Client: What surface of the target does this binder cover?

Consultant: The target is ferrous iron transport protein A from Coriobacteriales. The antibody Fv covers an arginine-rich N-terminal loop, a short helical stretch and the neighbouring strands and turns.

Client: Here is the target sequence: MEAVREKRGVRRGGPSVPAMPLSMAKVGEIVTVQAVKGGERVVRHLATLGFVEGAAVRVVGQAVSGTVAQVMGTRLALDKATARRVLCAPGA

And the starting Fv: VH: EVQLVESGGGLVQPGGSLRLSCAASEFTFDDYGMSWVRQAPGKGLEWVSVIYRSGFTYYADSVKGRFTISRDSSKNTLYLQMNSLRAEDTAVYYCARQELPPRLAYWGQGTLVTVSS VL: DIQMTQPPSPLFASVGDRVTITCRASQSVLGALAWYQQKPGKAPKLLIYKASSLQSGVPSRFSGSGSETEFTLTISSLQPDDFATYYCQQLSSRSQTFGQGTKVEIK

Predicted complex (target, then binder):
């Protein structure tokens, strides 16, 4: 298991940047993950797949059923609900 | 200005343990991830570990299972617990602050760890 | 883990030369690539991030280019202060691996 999380008791602030769900990014766009929202199981699962703050993600495909994303040279299919949980900075 | 100061290096026997500290100041510690990077004498830079703002941690394959990155936000201090030390772990250890977009803009001065019988 | 490869031999150059240092990733890093300068006894200094963005305070003679797996650091006109070792680093997600470094030495 690669994604091990230390316990954090207090919500922390981060740099203020516009963010959008991965599900709204354009096909071909490279975006930077700002945060992942959801319960601990979902957040940990996505972190194991490489979706952590600062991660570079290319949107390979968008469909009604979900998003195909490239992270760390691997293409991953995320259903629509899961793709909405990945908050990204808009493309450059 | 952002300051990072490593400490806790020294001479240790193979199989031994050390804990490195990185004291941070002049920024909101919890707003940033942190990394450890090492450099063996006369060699290149080697990434060791990262802890992200979210608390998730990752390690280089060479240290997985032996090293643990952690932090104590109340003390603005990053730690690297190093167990089962080997001769190849001999290096200067730097801490560095994670930025967004990803980059290591702020580094400490380094602390030397020597693993030798 | 993503391997980062730089040519390991010293690169000999003279003041005023255009110097090009390459870096290759074993898989796409999607432009999450930084360049550092290091002089003996000192911590590395960040030069370039996101493959081509110049860090604040870095002279404009430094530039970066590339995407996916192939990246280049260019020094347009080498200055005496630029004799140093240069490292690329990928920061694409779960690892942050460095290349082995390229030393620029006086010819």
């Amino acid at each position: 298991m690669e994604a091990v999380r230390e316990k954090r008791g207090v919500r922390r602030g981060g740099p203020s940047v516009p963010a959008m769900p991965l599900s709204m990014a354009k096909v071909g766009e490279i975006v930077t993950v700002q945060a992942v929202k959801g319960g601990e199981r979902v957040v940990r699962h996505l972190a194991t797949l490489g979706f952590v703050e600062g991660a570079a993600v290319r949107v390979v495909g968008q469909a009604v059923s979900g998003t195909v994303a490239q992270v760390m040279g691997t293409r991953l299919a995320l259903d629509k609900a899961t793709a909405r949980r990945v908050l990204c900075a808009p493309g450059a | 200005e952002v300051q990072l100061v490593e400490s806790g290096g020294g001479l240790v026997q193979p199989g031994g343990s050390l804990r490195l500290s990185c004291a941070a100041s002049e920024f909101t510690f919890d707003d940033y991830g942190m990394s450890w990077v090492r450099q063996a004498p006369g060699k290149g830079l080697e990434w060791v570990s990262v802890i992200y703002r979210s608390g998730f941690t990752y390690y280089a394959d060479s240290v997985k299972g032996r090293f643990t990155i952690s932090r104590d936000s109340s003390k603005n201090t990053l730690y690297l617990q190093m167990n089962s030390l080997r001769a190849e772990d001999t290096a200067v250890y730097y801490c560095a602050r994670q930025e967004l977009p990803p980059r290591l803009a702020y580094w400490g001065q380094g602390t030397l760890v020597t693993v030798s019988s | 883990d993503i391997q980062m490869t730089q040519p390991p031999s010293p690169l000999f150059a003279s003041v005023g030369d255009r110097v090009t240092i390459t870096c290759r990733a074993s898989q796409s890093v999607l432009g999450a690539l930084a360049w550092y300068q290091q002089k003996p006894g000192k911590a590395p200094k960040l030069l370039i991030y996101k493959a081509s963005s110049l860090q604040s305070g870095v002279p404009s003679r430094f530039s970066g280019s590339g995407s996916e797996t192939e990246f280049t650091l260019t020094i347009s006109s080498l200055q005496p202060d630029d004799f140093a070792t240069y490292y690329c680093q990928q920061l694409s997600s779960r690892s942050q691996t460095f290349g082995q470094g390229t030393k620029v030495e006086i010819k």

Consultant: Numbering runs sequentially along each chain. All structures and binding effects here are computed from a model of the interface, not measured.

Client: What happens with isoleucine in place of heavy-chain Asp31 and proline in place of heavy-chain Ser54?

Consultant: Predicted binding is greatly reduced. In the baseline, our starting design, Asp31 rests against target Gly13, and Ser54 makes backbone hydrogen bonds with target Arg5 and Glu53. Proline lacks an amide hydrogen and could disrupt that bonding, but the variant has no reliable pose to check.

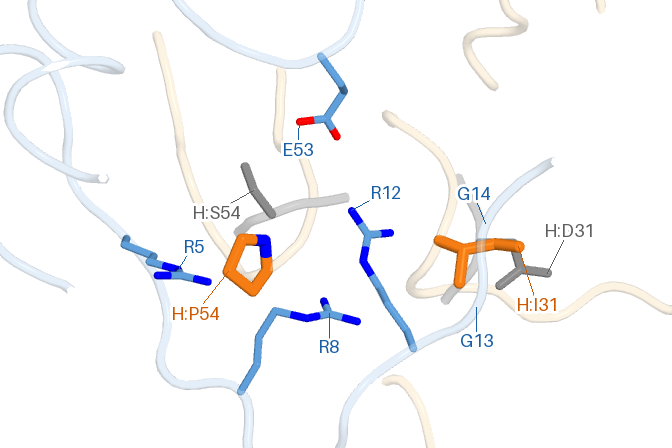
Heavy-chain Ile31 and Pro54 are overlaid on the baseline pose near target Arg5, Gly13 and Glu53, with old side chains gray, new ones orange and target residues blue. The close-ups each come from a single predicted structure, whose polar contacts are dashed; the text goes by what most predictions agree on, which may be fewer bonds.

Client: And serine in place of both heavy-chain Asp30 and light-chain Leu30?

Consultant: Predicted binding falls sharply, and the model cannot place the Fv confidently. Asp30 has no steady contact, whereas Leu30 lies across target Ile30, Ala56, Val57, Arg58 and Gln70. A small polar serine would probably leave that partly hydrophobic patch uncovered.

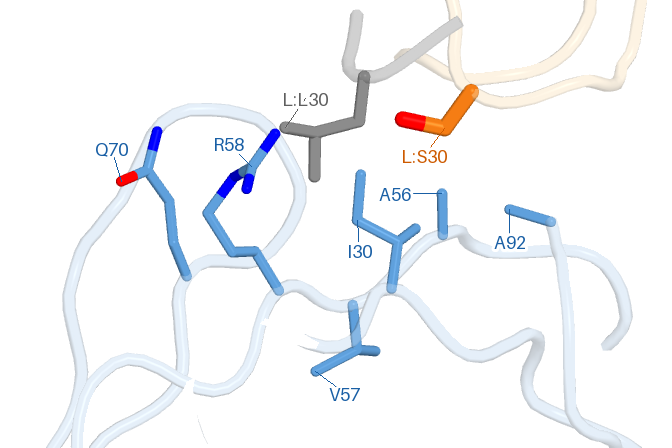
Serine replaces light-chain Leu30 near target Ile30, Ala56, Val57 and Arg58.

Client: How about isoleucine in place of heavy-chain Thr57, with alanine in place of light-chain Leu30 and glutamine in place of light-chain Ser93?

Consultant: Predicted binding is much reduced. Thr57 hydrogen-bonds to the target's Val4 backbone, while Ser93 bonds to the target's Gly50 backbone and touches Met72. Isoleucine has no hydroxyl, alanine shortens Leu30's reach and glutamine needs more room than serine. With no dependable pose, any could be responsible.

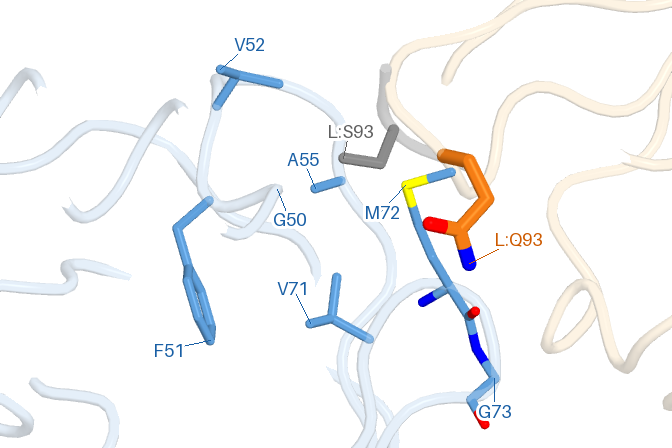
Light-chain Gln93 is overlaid on the baseline pose near target Gly50 and Met72.

Client: Suppose we put arginine in place of heavy-chain Phe56, glycine in place of heavy-chain Leu100 and phenylalanine in place of light-chain Ser93?

Consultant: The result is a large reduction in predicted binding, with no settled pose. Phe56 nestles among target Ala3, Arg5, Val43, Arg44 and Ala47, where another positive charge may be repelled. Glycine also removes the side chain lying against target Glu53, and the ring at 93 cannot reproduce serine's side-chain hydrogen bonding.

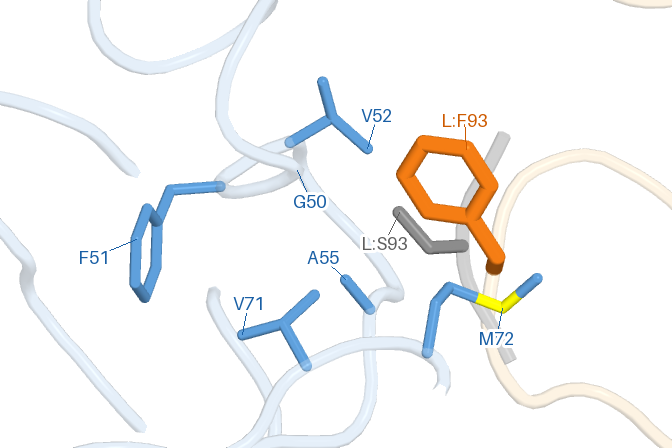
Phenylalanine replaces light-chain Ser93 near target Gly50, Val52 and Met72.

Client: What about glutamate in place of heavy-chain Gln98 and glycine in place of light-chain Ser93?

Consultant: Predicted binding drops steeply, leaving the pose uncertain. Gln98 has no steady target contact, so any effect of the new charge may be indirect. Glycine removes the side chain beside target Gly50 and Met72 and might loosen that light-chain loop.

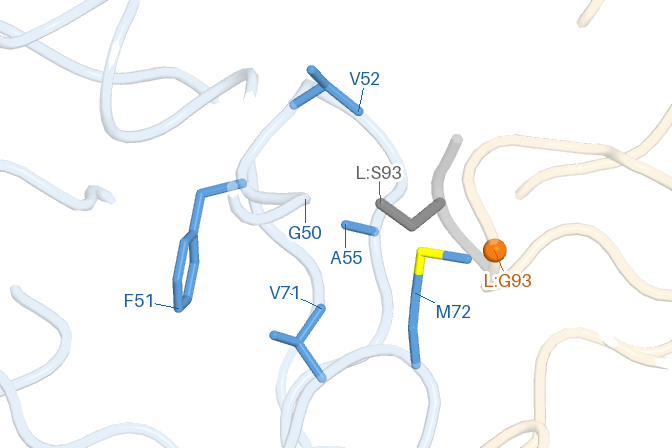
Light-chain Gly93 is overlaid on the baseline pose near target Gly50 and Met72.

Client: In the heavy chain, what of phenylalanine in place of Asp31, aspartate in place of Tyr32 and arginine in place of Phe56?

Consultant: Together they greatly reduce predicted binding, and no trustworthy pose emerges. Asp31 touches target Gly13 and Tyr32 only grazes Arg12. Phe56 has much more packing to lose, which makes it a suspect, though these swaps cannot be separated.

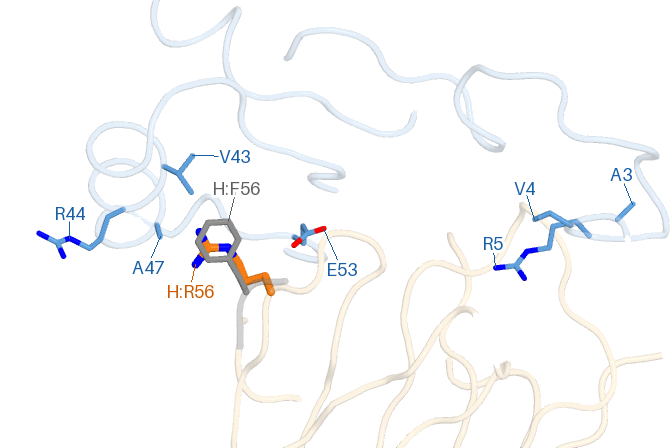
Arginine replaces heavy-chain Phe56 near target Arg5, Val43, Arg44 and Ala47.

Client: And serine in place of heavy-chain Tyr52, with alanine in place of light-chain Ser28?

Consultant: Predicted binding is reduced. Tyrosine's ring lies against target Val52 and Glu53, while serine only brushes Glu53. Ala28 loses faint contacts with target Gln70, Met72 and Gly73. The Fv shifts and light-chain Ser93 picks up target Ala55, which apparently does not make up for the lost packing.

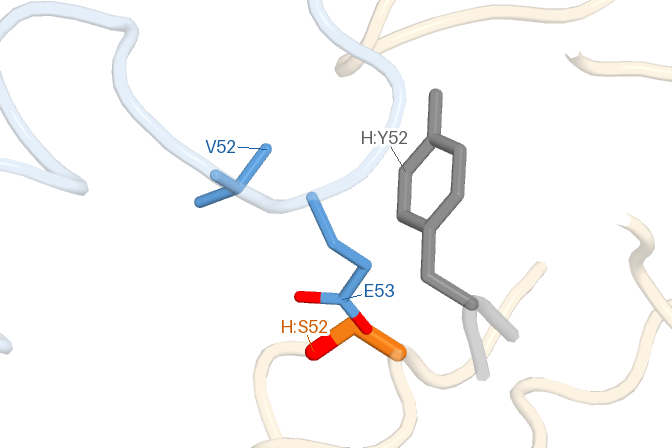
Serine replaces heavy-chain Tyr52 beside target Val52 and Glu53.

Client: What follows from aspartate in place of heavy-chain Tyr52, phenylalanine in place of light-chain Leu30 and aspartate in place of light-chain Ser92?

Consultant: Predicted binding is far lower, and the model finds no convincing arrangement. Asp52 would bring negative charge beside target Glu53, and a rigid ring may fit Leu30's patch poorly. Ser92 bonds backbone to backbone with target Ala56, which aspartate could in principle still do.

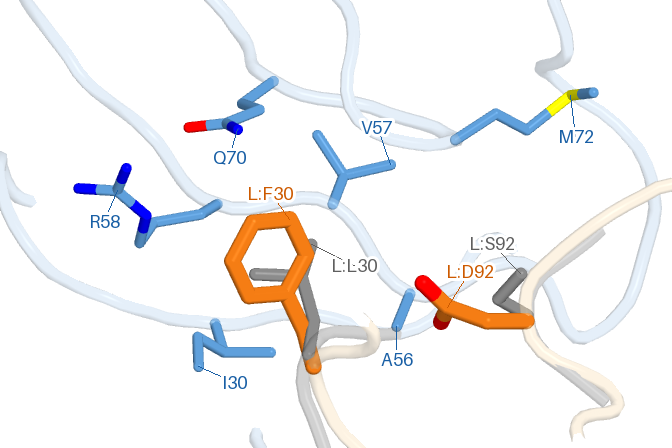
Light-chain Phe30 and Asp92 appear near target Ile30, Ala56, Arg58 and Met72.

Client: How does the design fare with arginine in place of heavy-chain Asp31, glutamine in place of heavy-chain Leu100 and threonine in place of light-chain Ser93?

Consultant: Predicted binding is heavily reduced, with the placement unresolved. Arg31 would face the target's arginine-rich loop, inviting repulsion. Glutamine makes the contact with target Glu53 polar, and threonine adds a branch beside target Gly50 and Met72. Each is a possible cause.

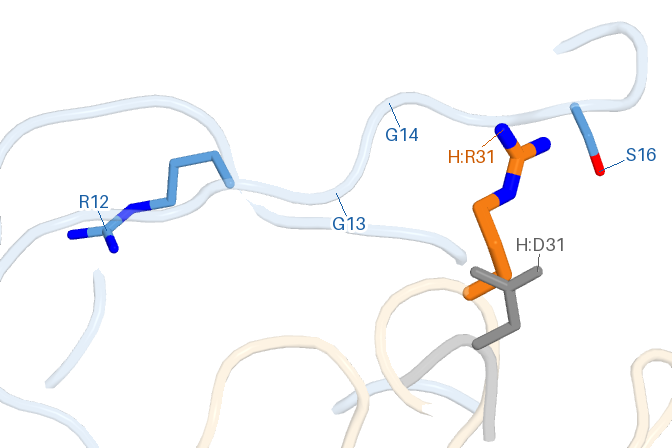
Arginine replaces heavy-chain Asp31 near target Arg12, Gly13 and Gly14.

Client: And threonine in place of heavy-chain Asp31, with tyrosine in place of light-chain Ser28?

Consultant: That reduces predicted binding. Thr31 leaves target Gly13 and just skims Arg8, while Tyr28 finds no steady partner. As the Fv moves, heavy-chain Phe56 trades target Val43 and Arg44 for Thr48, and light-chain Glu68 loses its salt bridge to target Arg58. The cost may therefore lie partly away from the swaps.

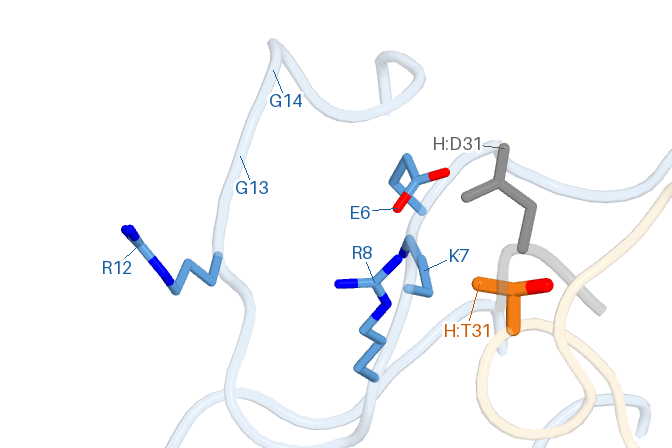
Threonine replaces heavy-chain Asp31 near target Arg8, Arg12 and Gly13.

Client: What about valine in place of heavy-chain Ile51 and asparagine in place of light-chain Ser93?

Consultant: Predicted binding is improved, and both swaps enter the baseline. Their own contacts do not explain it: Val51 has less contact with target Glu6, and Asn93 loses the Gly50 bond and only grazes Met72. The gain may come from elsewhere, as heavy-chain Pro102 now meets target Thr32 and light-chain Arg94 hydrogen-bonds to the target's Ala47 backbone.

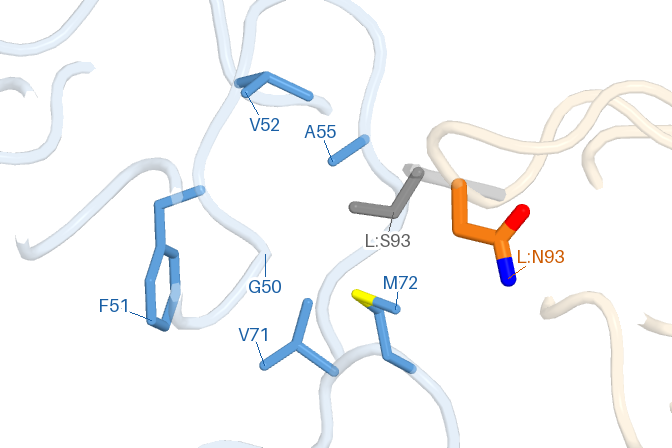
Asparagine replaces light-chain Ser93 near target Gly50 and Met72.

Client: From there, what about isoleucine in place of heavy-chain Val51, phenylalanine in place of heavy-chain Tyr52 and leucine in place of light-chain Ser92?

Consultant: Predicted binding is greatly improved, making this the baseline, with Asn93 retained. The restored Ile51 has no steady contact. Phe52 still lies against target Val52 and Glu53, so the hydroxyl seems dispensable, and Leu92 keeps the backbone bond to target Ala56. Heavy-chain Arg53 even approaches the like-charged target Arg11. Shedding hydroxyls might make burial easier, but these contacts neither account for the gain nor single out a swap.

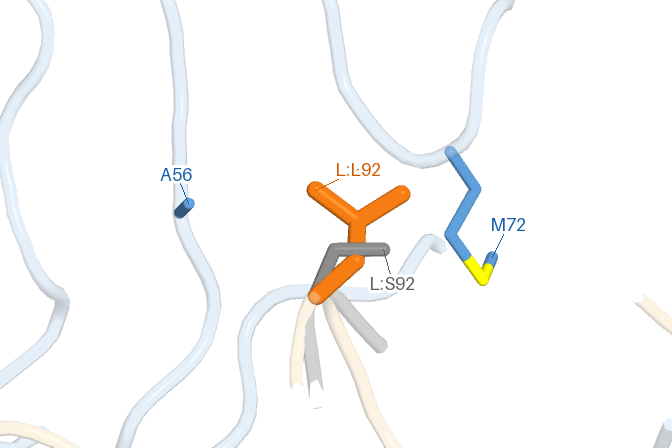
Leucine replaces light-chain Ser92 near target Ala56 and Met72.

Client: What if the heavy chain takes glutamate in place of Asp30 and leucine in place of both Tyr32 and Tyr58?

Consultant: Predicted binding is sharply reduced. In this baseline, Asp30 makes a backbone hydrogen bond with target Arg11, Tyr32 rests on target Pro15 and Tyr58 on target Val52. None of the replacements holds a steady contact, perhaps because the leucines lack the rings' reach. The pose shifts: heavy-chain Phe56 slides from target Val43 toward Thr48 and Val52, and heavy-chain Arg53 loses its salt bridge to target Glu53.

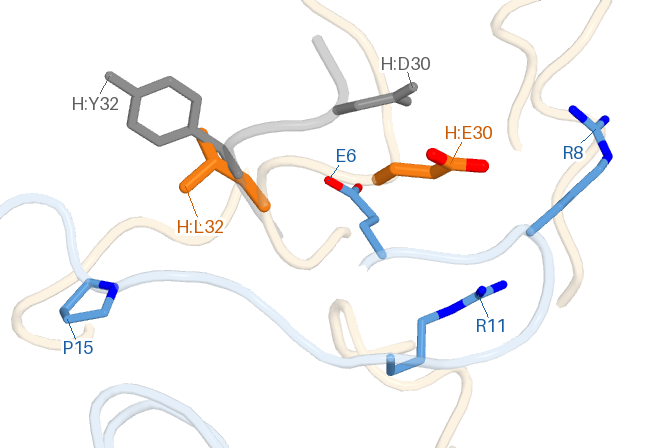
Heavy-chain Leu32 and Glu30 appear near target Arg8, Arg11 and Pro15.

Client: And tyrosine in place of heavy-chain Phe56, with arginine in place of light-chain Leu30?

Consultant: Predicted binding suffers a large reduction, and no firm pose remains. Phe56 sits against target Val4, Val43, Arg44 and Ala47, where a hydroxyl may be hard to accommodate. Arg30 would put a charge on the patch at target Ile30, Ala56 and Val57, right beside Arg58. Either could be the cause.

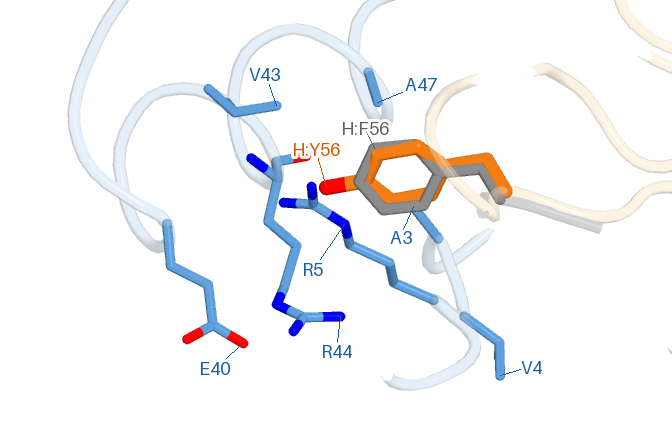
Heavy-chain Tyr56 is overlaid on the baseline pose near target Val4, Val43, Arg44 and Ala47.

Client: What about phenylalanine in place of heavy-chain Asp31 and arginine in place of heavy-chain Phe56?

Consultant: They greatly reduce predicted binding. Asp31 now forms a salt bridge with target Arg11, which Phe31 exchanges for packing against Gly13 and Gly14. Arg56 keeps target Ala47 but loses Val4, Val43 and Arg44. Charge pairing and hydrophobic packing both seem to suffer.

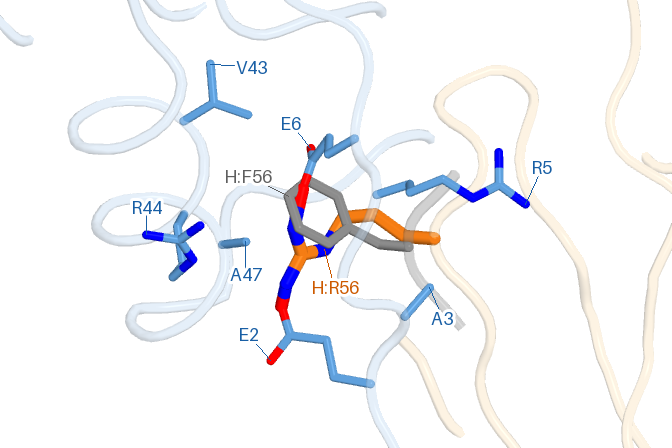
Arginine replaces heavy-chain Phe56 near target Val43, Arg44 and Ala47.

Client: Which design comes out best?

Consultant: The one with heavy-chain Phe52 and light-chain Leu92 and Asn93. Its predicted binding is greatly improved over the start, and its interface is modelled confidently, with Asn93 hydrogen-bonding to the target's Gly50 backbone and lying against Met72.

Its sequence is: VH: EVQLVESGGGLVQPGGSLRLSCAASEFTFDDYGMSWVRQAPGKGLEWVSVIFRSGFTYYADSVKGRFTISRDSSKNTLYLQMNSLRAEDTAVYYCARQELPPRLAYWGQGTLVTVSS VL: DIQMTQPPSPLFASVGDRVTITCRASQSVLGALAWYQQKPGKAPKLLIYKASSLQSGVPSRFSGSGSETEFTLTISSLQPDDFATYYCQQLLNRSQTFGQGTKVEIK

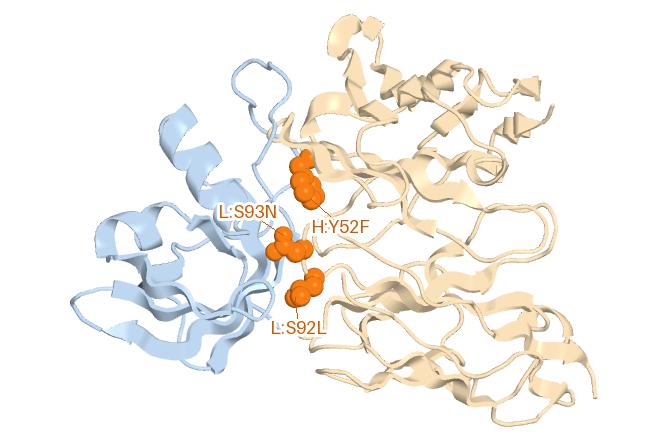
The final complex shows the target in pale blue and the binder in pale orange, with side chains that differ from the start as orange spheres.

Client: So what does this target want from a binder?

Consultant: The predictions favor hydrophobic contacts flanked by charge pairs, although every design changes several residues, so individual preferences are inferences. On the heavy chain, they favor Phe56 against the target helix, rings at 52 and 58 over target Val52, and Tyr32 on target Pro15. Asp30 and Asp31 engage target Arg11, while Arg53 pairs with target Glu53.

On the light chain, they favor Leu30 on the target's strands, Glu68 opposite target Arg58, and Leu92, Asn93 and Arg94 bonding to exposed target backbone.

They disfavor positive charge at heavy-chain 31 or 56 or light-chain 30, beside the target's arginines, and small polar or acidic side chains at heavy-chain 52. Every design that replaces heavy-chain Asp31, heavy-chain Phe56 or light-chain Leu30 has reduced predicted binding, so those are the first residues to preserve.